User: The target is the molybdopterin synthase sulfur carrier subunit from Planctomycetota.

Target sequence: MEVQVRLFAGFREGRFNRRAVEVPDGSCLGDLFEQLDLPKGRATIRMVNGRHAELDCPLAADDVVAIFPAIAGG

Starting nanobody, numbered sequentially: QVQLVESGGGLVQAGGSLRLSCAASGSISDDDLMGWYRQAPGKQRELVAAIITRGIISYADSVKGRFTLSRDNAKNTVYLQMNSLKPEDTAVYYCNVESDETYWGQGTQVTVSS

Backbone model:
């Protein structure tokens, strides 16, 4: 299945700004983070379909995922 | 290139209100991230509120229900309405735009007296 991923700030480095990402059916947000090698710490804001989500959030086809910093280095 | 113009900071008593504005110029898409971070003395610059597209808004827990972020796409401007202000809200507030690159405003001081 495909999910729509938007990365912001330093999360873009070595990756992308926006991409449809293929994940196995039944994947959760944490599986997407592992596939993209994204940091999982408290300094990361995770949004799925306009709502804050934890790493155990199940994903569905065409979900919109946005990842940006909660703590900025200025 | 994006230029940011911030306004609306100042000194206010606890329980009061302020409205911050940040006008962005240059190449900005309606789905680029715009928002506000703040930095208090001795703390890191932390998210206050951010908007990516219509209906995708993130607020820090400490400001939910008191602050409202809105975006005027015709003017490429975001507004942060800050109500029920507390001394703990005292900080420099920075406008942030995440387009193809990261942009920061110069910062505007908000001081909330008890």
């Amino acid at each position: 299945m495909e999910v729509q991923v938007r990365l912001f700030a330093g999360f873009r480095e070595g990756r992308f700004n926006r991409r449809a990402v293929e994940v196995p059916d039944g994947s959760c947000l944490g599986d997407l983070f592992e596939q993209l090698d994204l940091p999982k710490g408290r300094a990361t804001i995770r949004m799925v379909n306009g709502r804050h989500a934890e790493l155990d959030c199940p994903l569905a086809a065409d979900d919109v995922v946005a990842i940006f910093p909660a703590i900025a280095g200025g | 290139q994006v230029q940011l113009v911030e306004s609306g900071g100042g000194l206010v008593q606890a329980g009061g209100s302020l409205r911050l504005s940040c006008a962005a110029s240059g190449s900005i898409s309606d789905d680029d991230l715009m928002g506000w971070y703040r930095q208090a003395p001795g703390k890191q610059r932390e998210l206050v509120a951010a908007i990516i597209t219509r209906g995708i808004i993130s607020y820090a827990d400490s400001v939910k229900g008191r602050f409202t972020l809105s975006r005027d796409n015709a003017k490429n401007t975001v507004y942060l309405q800050m109500n029920s202000l507390k001394p703990e809200d005292t900080a420099v507030y920075y406008c942030n735009v995440e387009s193809d690159e990261t942009y920061w405003g110069q910062g505007t001081q908000v001081t909330v007296s008890s």

Advisor: Every structure and binding verdict here is a prediction from a modelled interface, not a measurement.

User: Does the nanobody with p.Leu33Phe and p.Ser99Phe outperform the starting design?

Advisor: No, it is predicted to underperform badly. Originally, Leu33 rests against target Phe8 and Phe68, and Ser99 has a backbone hydrogen bond with target Arg12. The candidate cannot be placed reliably, so contacts cannot show which substitution hurts.

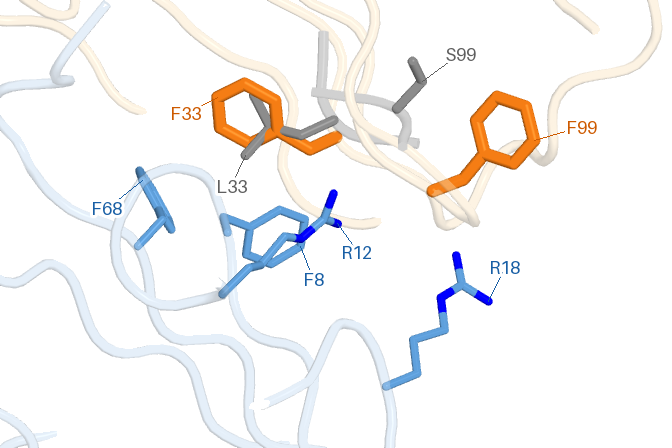
Substitutions p.Leu33Phe and p.Ser99Phe (old side chains gray, new orange) with target Phe8, Arg12 and Phe68 (blue). Here and below, any dashes link polar atoms that lie close in one sampled model; the discussion ignores those that don't recur across predictions.

User: How do p.Leu33Ile and p.Ile52Trp affect recognition of the target?

Advisor: Predicted recognition suffers. Ile33 keeps both aromatic partners, but position 52 trades target Phe8 and Phe68 for Met47, Gly50 and Ala66. Binder Glu98 also loses its hydrogen bond to target Ala9, so the bulky tryptophan may shift the fit.

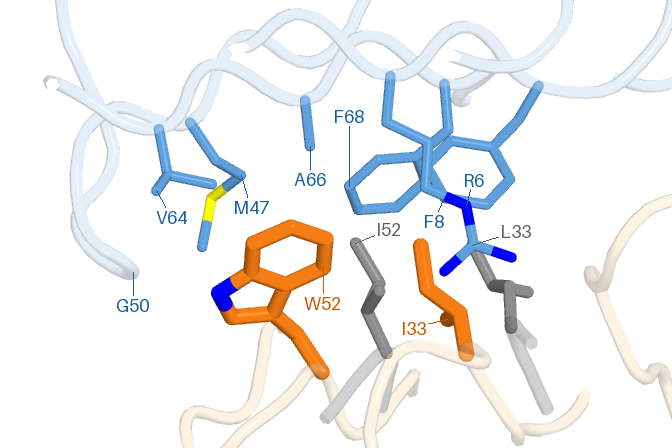
Substitutions p.Ile52Trp and p.Leu33Ile with target Phe8, Met47 and Phe68.

User: True or false: p.Asp32Asn, p.Leu33Arg and p.Ser58Arg would beat the starting design.

Advisor: False, predicted binding is far worse, with no dependable pose. Leu33 and Ser58 originally touch target Phe68, and burying charged arginines against that hydrophobic surface is probably costly.

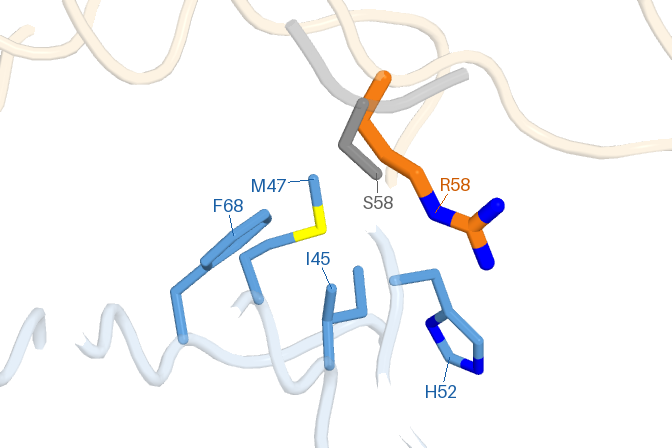
Substitution p.Ser58Arg with target Ile45, Met47, His52 and Phe68.

User: What is the net effect of p.Ser58Tyr and p.Glu98Asp?

Advisor: A predicted gain, making this the current lead. Tyr58 gives up serine's hydrogen bond to target His52 but lays its ring across Ile45, Met47, His52 and Phe68. The shorter Asp98 keeps glutamate's contacts with target Phe8 and Ala9 and adds a salt bridge to Arg12. Either substitution could be responsible.

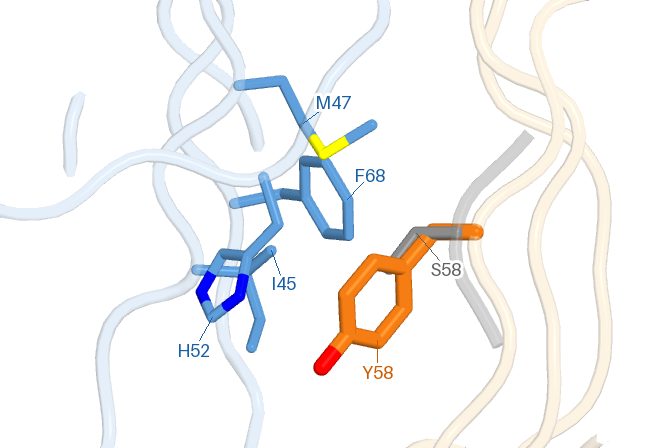
Substitution p.Ser58Tyr with target Ile45, Met47, His52 and Phe68.

User: Would p.Thr53His and p.Thr102Glu make a stronger or weaker binder?

Advisor: Neither, predicted binding is comparable, so the current lead stays. Position 53 has no lasting contact either way. Position 102 exchanges a hydrogen bond to target Arg12 for contact with Ala9, and the gains and losses apparently balance.

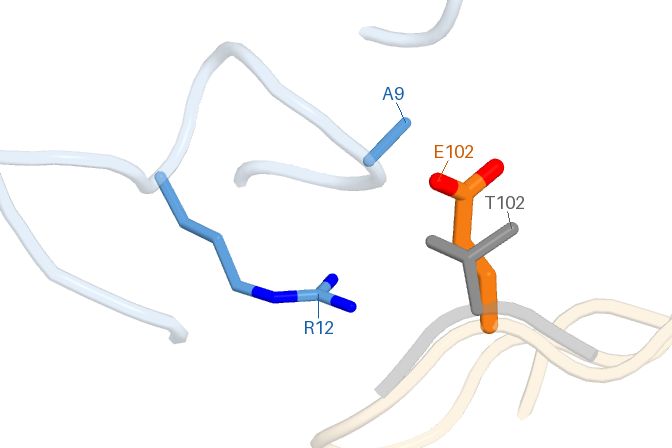
Substitution p.Thr102Glu with target Ala9 and Arg12.

User: How's binding affected by p.Leu33Asp and p.Asp98Thr?

Advisor: Very negatively, in the prediction. No trustworthy pose emerges. Plausibly, Asp33 puts a charge against target Phe8 and Phe68, while neutral Thr98 cannot maintain the salt bridge to target Arg12.

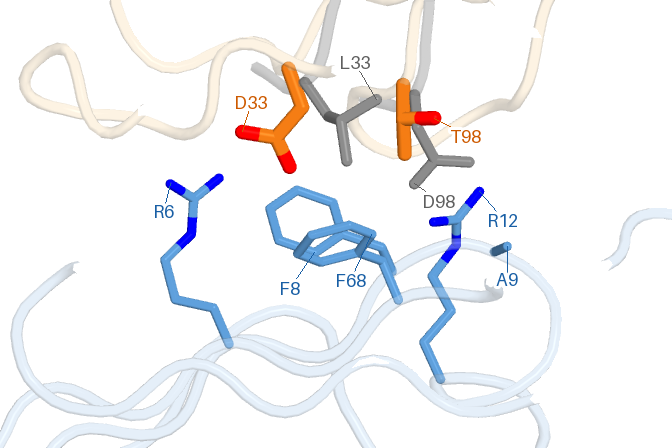
Substitutions p.Asp98Thr and p.Leu33Asp, laid onto the earlier pose, with target Phe8, Arg12 and Phe68.

User: Does the candidate with p.Asp98Gln and p.Thr102Glu outperform the current lead?

Advisor: No, it is expected to underperform. Gln98 retains target Phe8 and Ala9, but both substituted positions lose their bonds to target Arg12. Since p.Thr102Glu is tolerated alongside p.Thr53His, the missing salt bridge is the likelier cause.

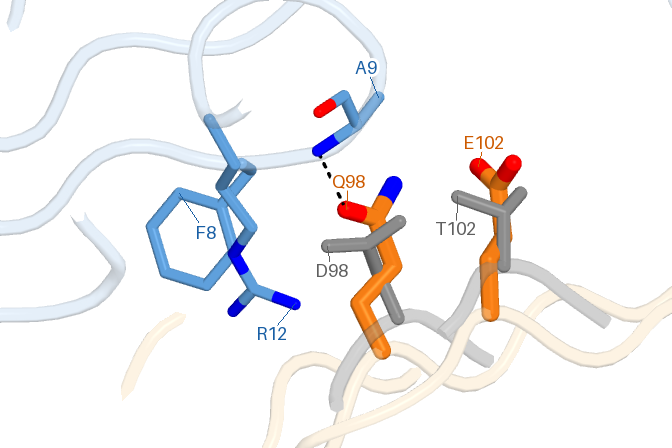
Substitutions p.Asp98Gln and p.Thr102Glu with target Phe8, Ala9 and Arg12.

User: What do p.Asp31Tyr, p.Leu33Val and p.Ile56Phe do to recognition?

Advisor: Modelled recognition suffers. Tyr31 loses aspartate's links to target Arg6 and Arg18, and the smaller Val33 no longer reaches target Phe68. Phe56 simply keeps the contact with target Gly50, apparently offering little compensation.

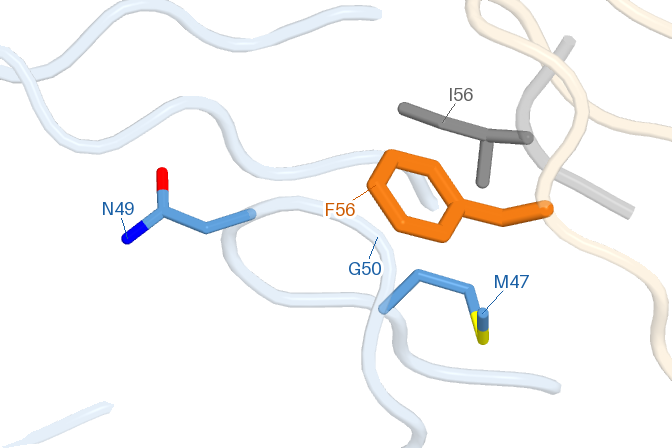
Substitution p.Ile56Phe with target Met47, Asn49 and Gly50.

User: True or false: p.Asp31Thr, p.Ile52Phe and p.Asp100Asn would beat the current lead.

Advisor: False, predicted binding is weaker. Thr31 holds target Arg18 through a hydrogen bond instead of a salt bridge, and Phe52 leaves target Phe8 for Met47 and Ala66 while keeping Phe68. Asn100 preserves the existing hydrogen bonds. Lost charge or added bulk could be responsible.

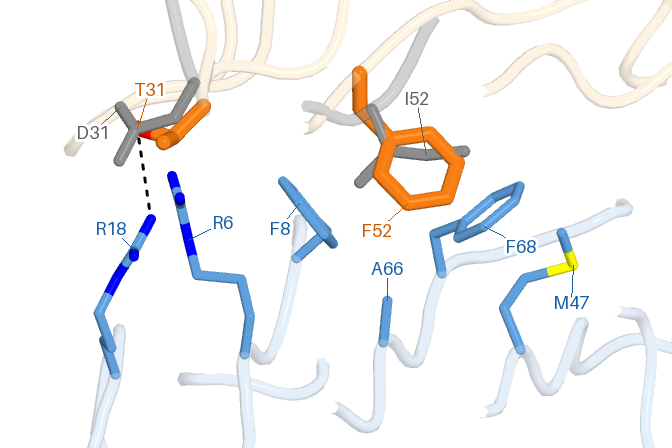
Substitutions p.Ile52Phe and p.Asp31Thr with target Phe8, Arg18, Met47 and Phe68.

User: How's binding affected by p.Asp32Lys and p.Ser99Asp?

Advisor: It isn't, really, by prediction, and neither is kept. Position 32 only grazes target Arg6 with either charge. Asp99 loses serine's backbone hydrogen bond with target Arg12, suggesting that bond is dispensable.

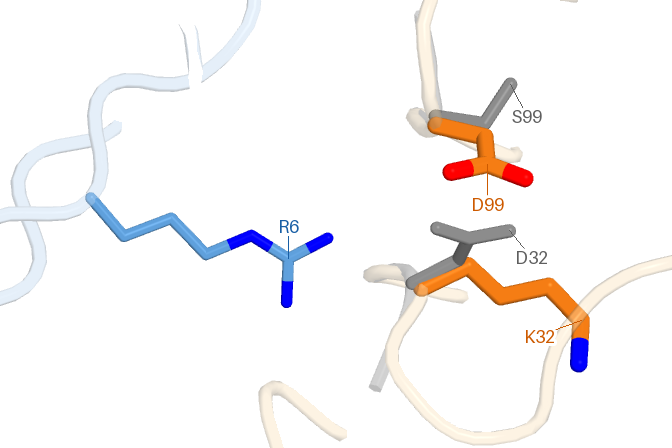
Substitutions p.Ser99Asp and p.Asp32Lys with target Arg6.

User: What is the net effect of p.Gly55Asp and p.Asp100Gly?

Advisor: A computed gain in binding, and both enter the current lead. Asp55 newly brushes target Gly50. Gly100 keeps the backbone hydrogen bond with target Arg12 but drops the bond to Asn17, while binder Ala50 gains contact with target Phe68. Glycine may let the loop settle, though the contacts don't clearly explain the gain.

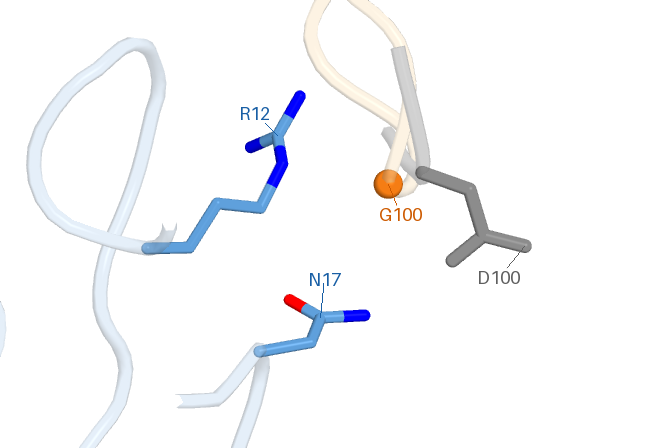
Substitution p.Asp100Gly with target Arg12 and Asn17.

User: Would p.Leu33Val, p.Ile56Met and p.Glu101Gln make a stronger or weaker binder?

Advisor: Much weaker, as modelled. Positions 56 and 101 keep their partners, but binder Val33 and Ala50 both lose target Phe68. Valine again seems too short to span both target rings, though it is never tried alone.

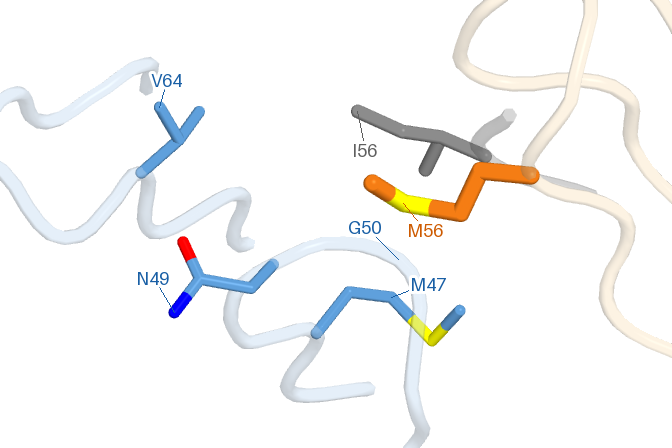
Substitution p.Ile56Met with target Met47 and Gly50.

User: Does the candidate with p.Ile52Val, p.Thr53His and p.Ile56Gly outperform the current lead?

Advisor: Yes, it is predicted to, and all three carry forward. Val52 leaves target Phe8 and nestles against Met47, Ala66 and Phe68. His53 skims target Val64, and Gly56 largely releases target Met47 and Gly50. Phe52 reaches the same partners as Val52 in a losing candidate, so compactness may matter more than those contacts alone.

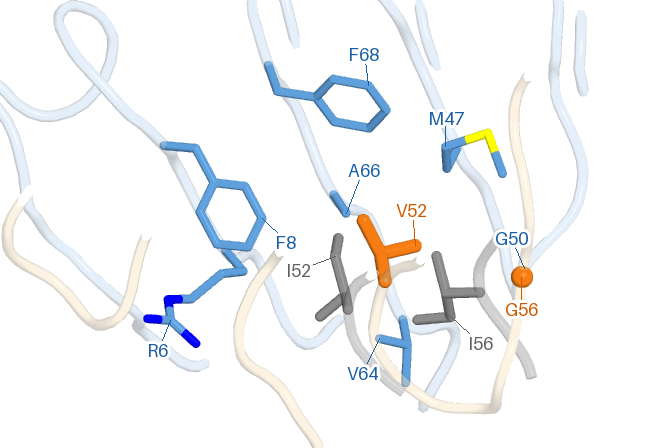
Substitutions p.Ile52Val and p.Ile56Gly with target Met47, Gly50, Ala66 and Phe68.

User: How does recognition respond to p.Val52Ile and p.Asp98Gln?

Advisor: Predicted recognition suffers greatly. Ile52 returns to target Phe8, giving up Met47 and Ala66. Gln98 loses the salt bridge to target Arg12, and binder Thr102 loses its hydrogen bond there too. New bonds from binder Asp55 apparently cannot compensate.

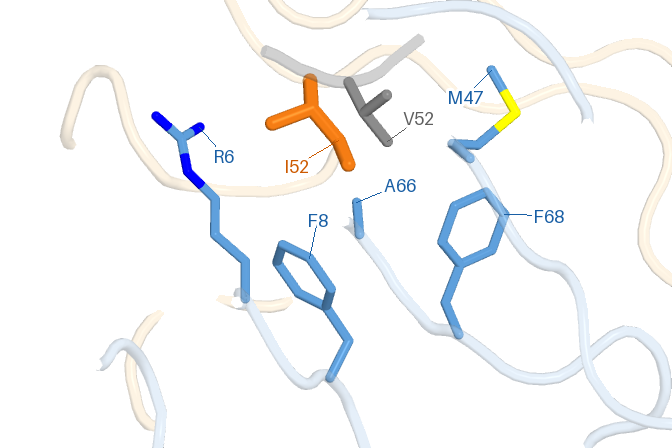
Substitution p.Val52Ile with target Phe8, Met47, Ala66 and Phe68.

User: True or false: p.Tyr58Thr and p.Gly100Leu would beat the current lead.

Advisor: False, expected binding is far weaker. Thr58 retains target Met47 and Phe68 but lacks tyrosine's reach to Ile45 and His52. Leu100 keeps the backbone bond with target Arg12, which points toward the missing ring, although reduced loop flexibility could contribute.

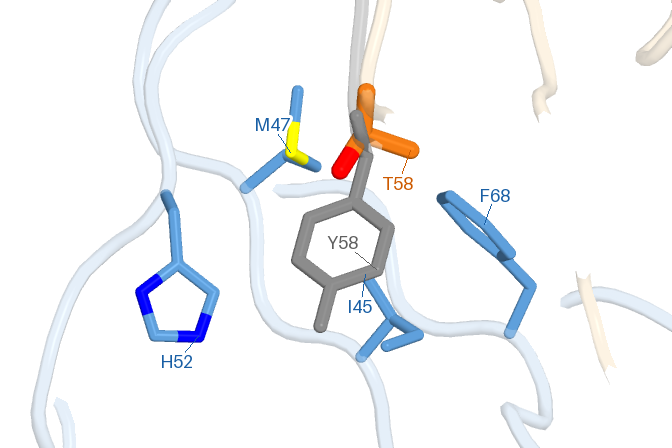
Substitution p.Tyr58Thr with target Ile45, Met47, His52 and Phe68.

User: How's binding affected by p.Asp31Gln, p.Asp98Met and p.Thr102Asn?

Advisor: Very negatively, as computed. Gln31 replaces salt bridges to target Arg6 and Arg18 with a hydrogen bond to Arg18. Met98 loses the bonds to target Ala9 and Arg12, and Asn102 also lets go of that arginine. Neutral side chains seem poor partners for this basic patch.

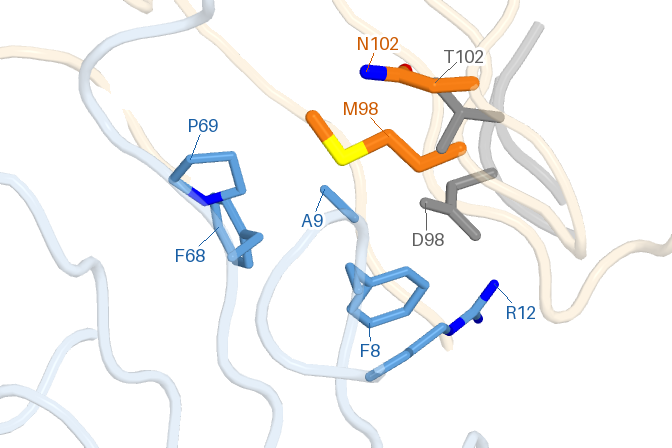
Substitutions p.Asp98Met and p.Thr102Asn with target Phe8, Ala9, Arg12 and Pro69.

User: What is the net effect of p.Val52Leu and p.Ile57Trp?

Advisor: A predicted loss in binding. Leu52 touches only target Phe8, abandoning Met47, Ala66 and Phe68, while position 57 stays peripheral. The longer leucine probably fits poorly where valine sits.

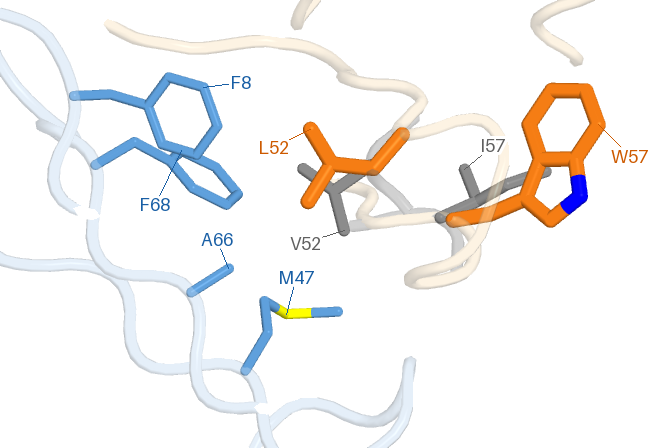
Substitutions p.Val52Leu and p.Ile57Trp with target Phe8, Met47, Ala66 and Phe68.

User: Would p.Arg54Asn and p.Asp98Ser make a stronger or weaker binder?

Advisor: Much weaker, by prediction. Position 54 has no stable contact either way. Ser98 keeps target Phe8 but loses the Ala9 hydrogen bond and Arg12 salt bridge, and binder Thr102 also releases that arginine. This again implicates the missing aspartate.

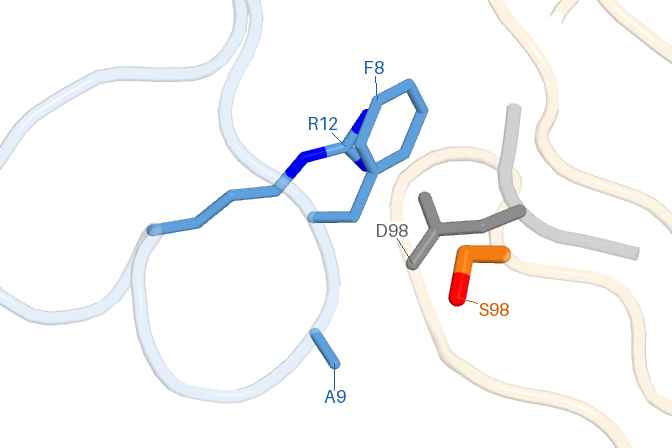
Substitution p.Asp98Ser with target Phe8, Ala9 and Arg12.

User: Which design is best overall, and what does this target want?

Advisor: The best carries p.Ile52Val, p.Thr53His, p.Gly55Asp, p.Ile56Gly, p.Ser58Tyr, p.Glu98Asp and p.Asp100Gly. It is predicted to bind far better than the start, with a confidently modelled interface.

Its sequence: QVQLVESGGGLVQAGGSLRLSCAASGSISDDDLMGWYRQAPGKQRELVAAIVHRDGIYYADSVKGRFTLSRDNAKNTVYLQMNSLKPEDTAVYYCNVDSGETYWGQGTQVTVSS

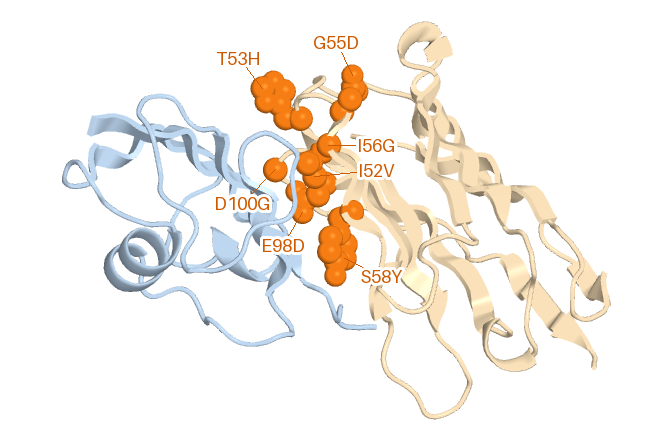
The final complex, target pale blue and binder pale orange, with changed side chains as orange spheres.

The predictions favor closely fitted hydrophobic side chains over target Phe8, Met47 and Phe68: leucine at binder position 33, compact valine at 52 and a broad tyrosine at 58. They also favor acids facing the target's arginines, with Asp98 pairing with Arg12, and Asp31, joined here by Asp32, pairing with Arg6 and Arg18. Glycine suits binder positions 56 and 100. Framework residues Tyr37, Gln44, Arg45, Leu47 and Trp104, never varied, hold target Pro69 through Ala72.

Because substitutions always come in groups, individual roles remain inferences. Still, the predictions argue against charging or resizing Leu33, enlarging Val52, shrinking Tyr58, or neutralising Asp31 or Asp98.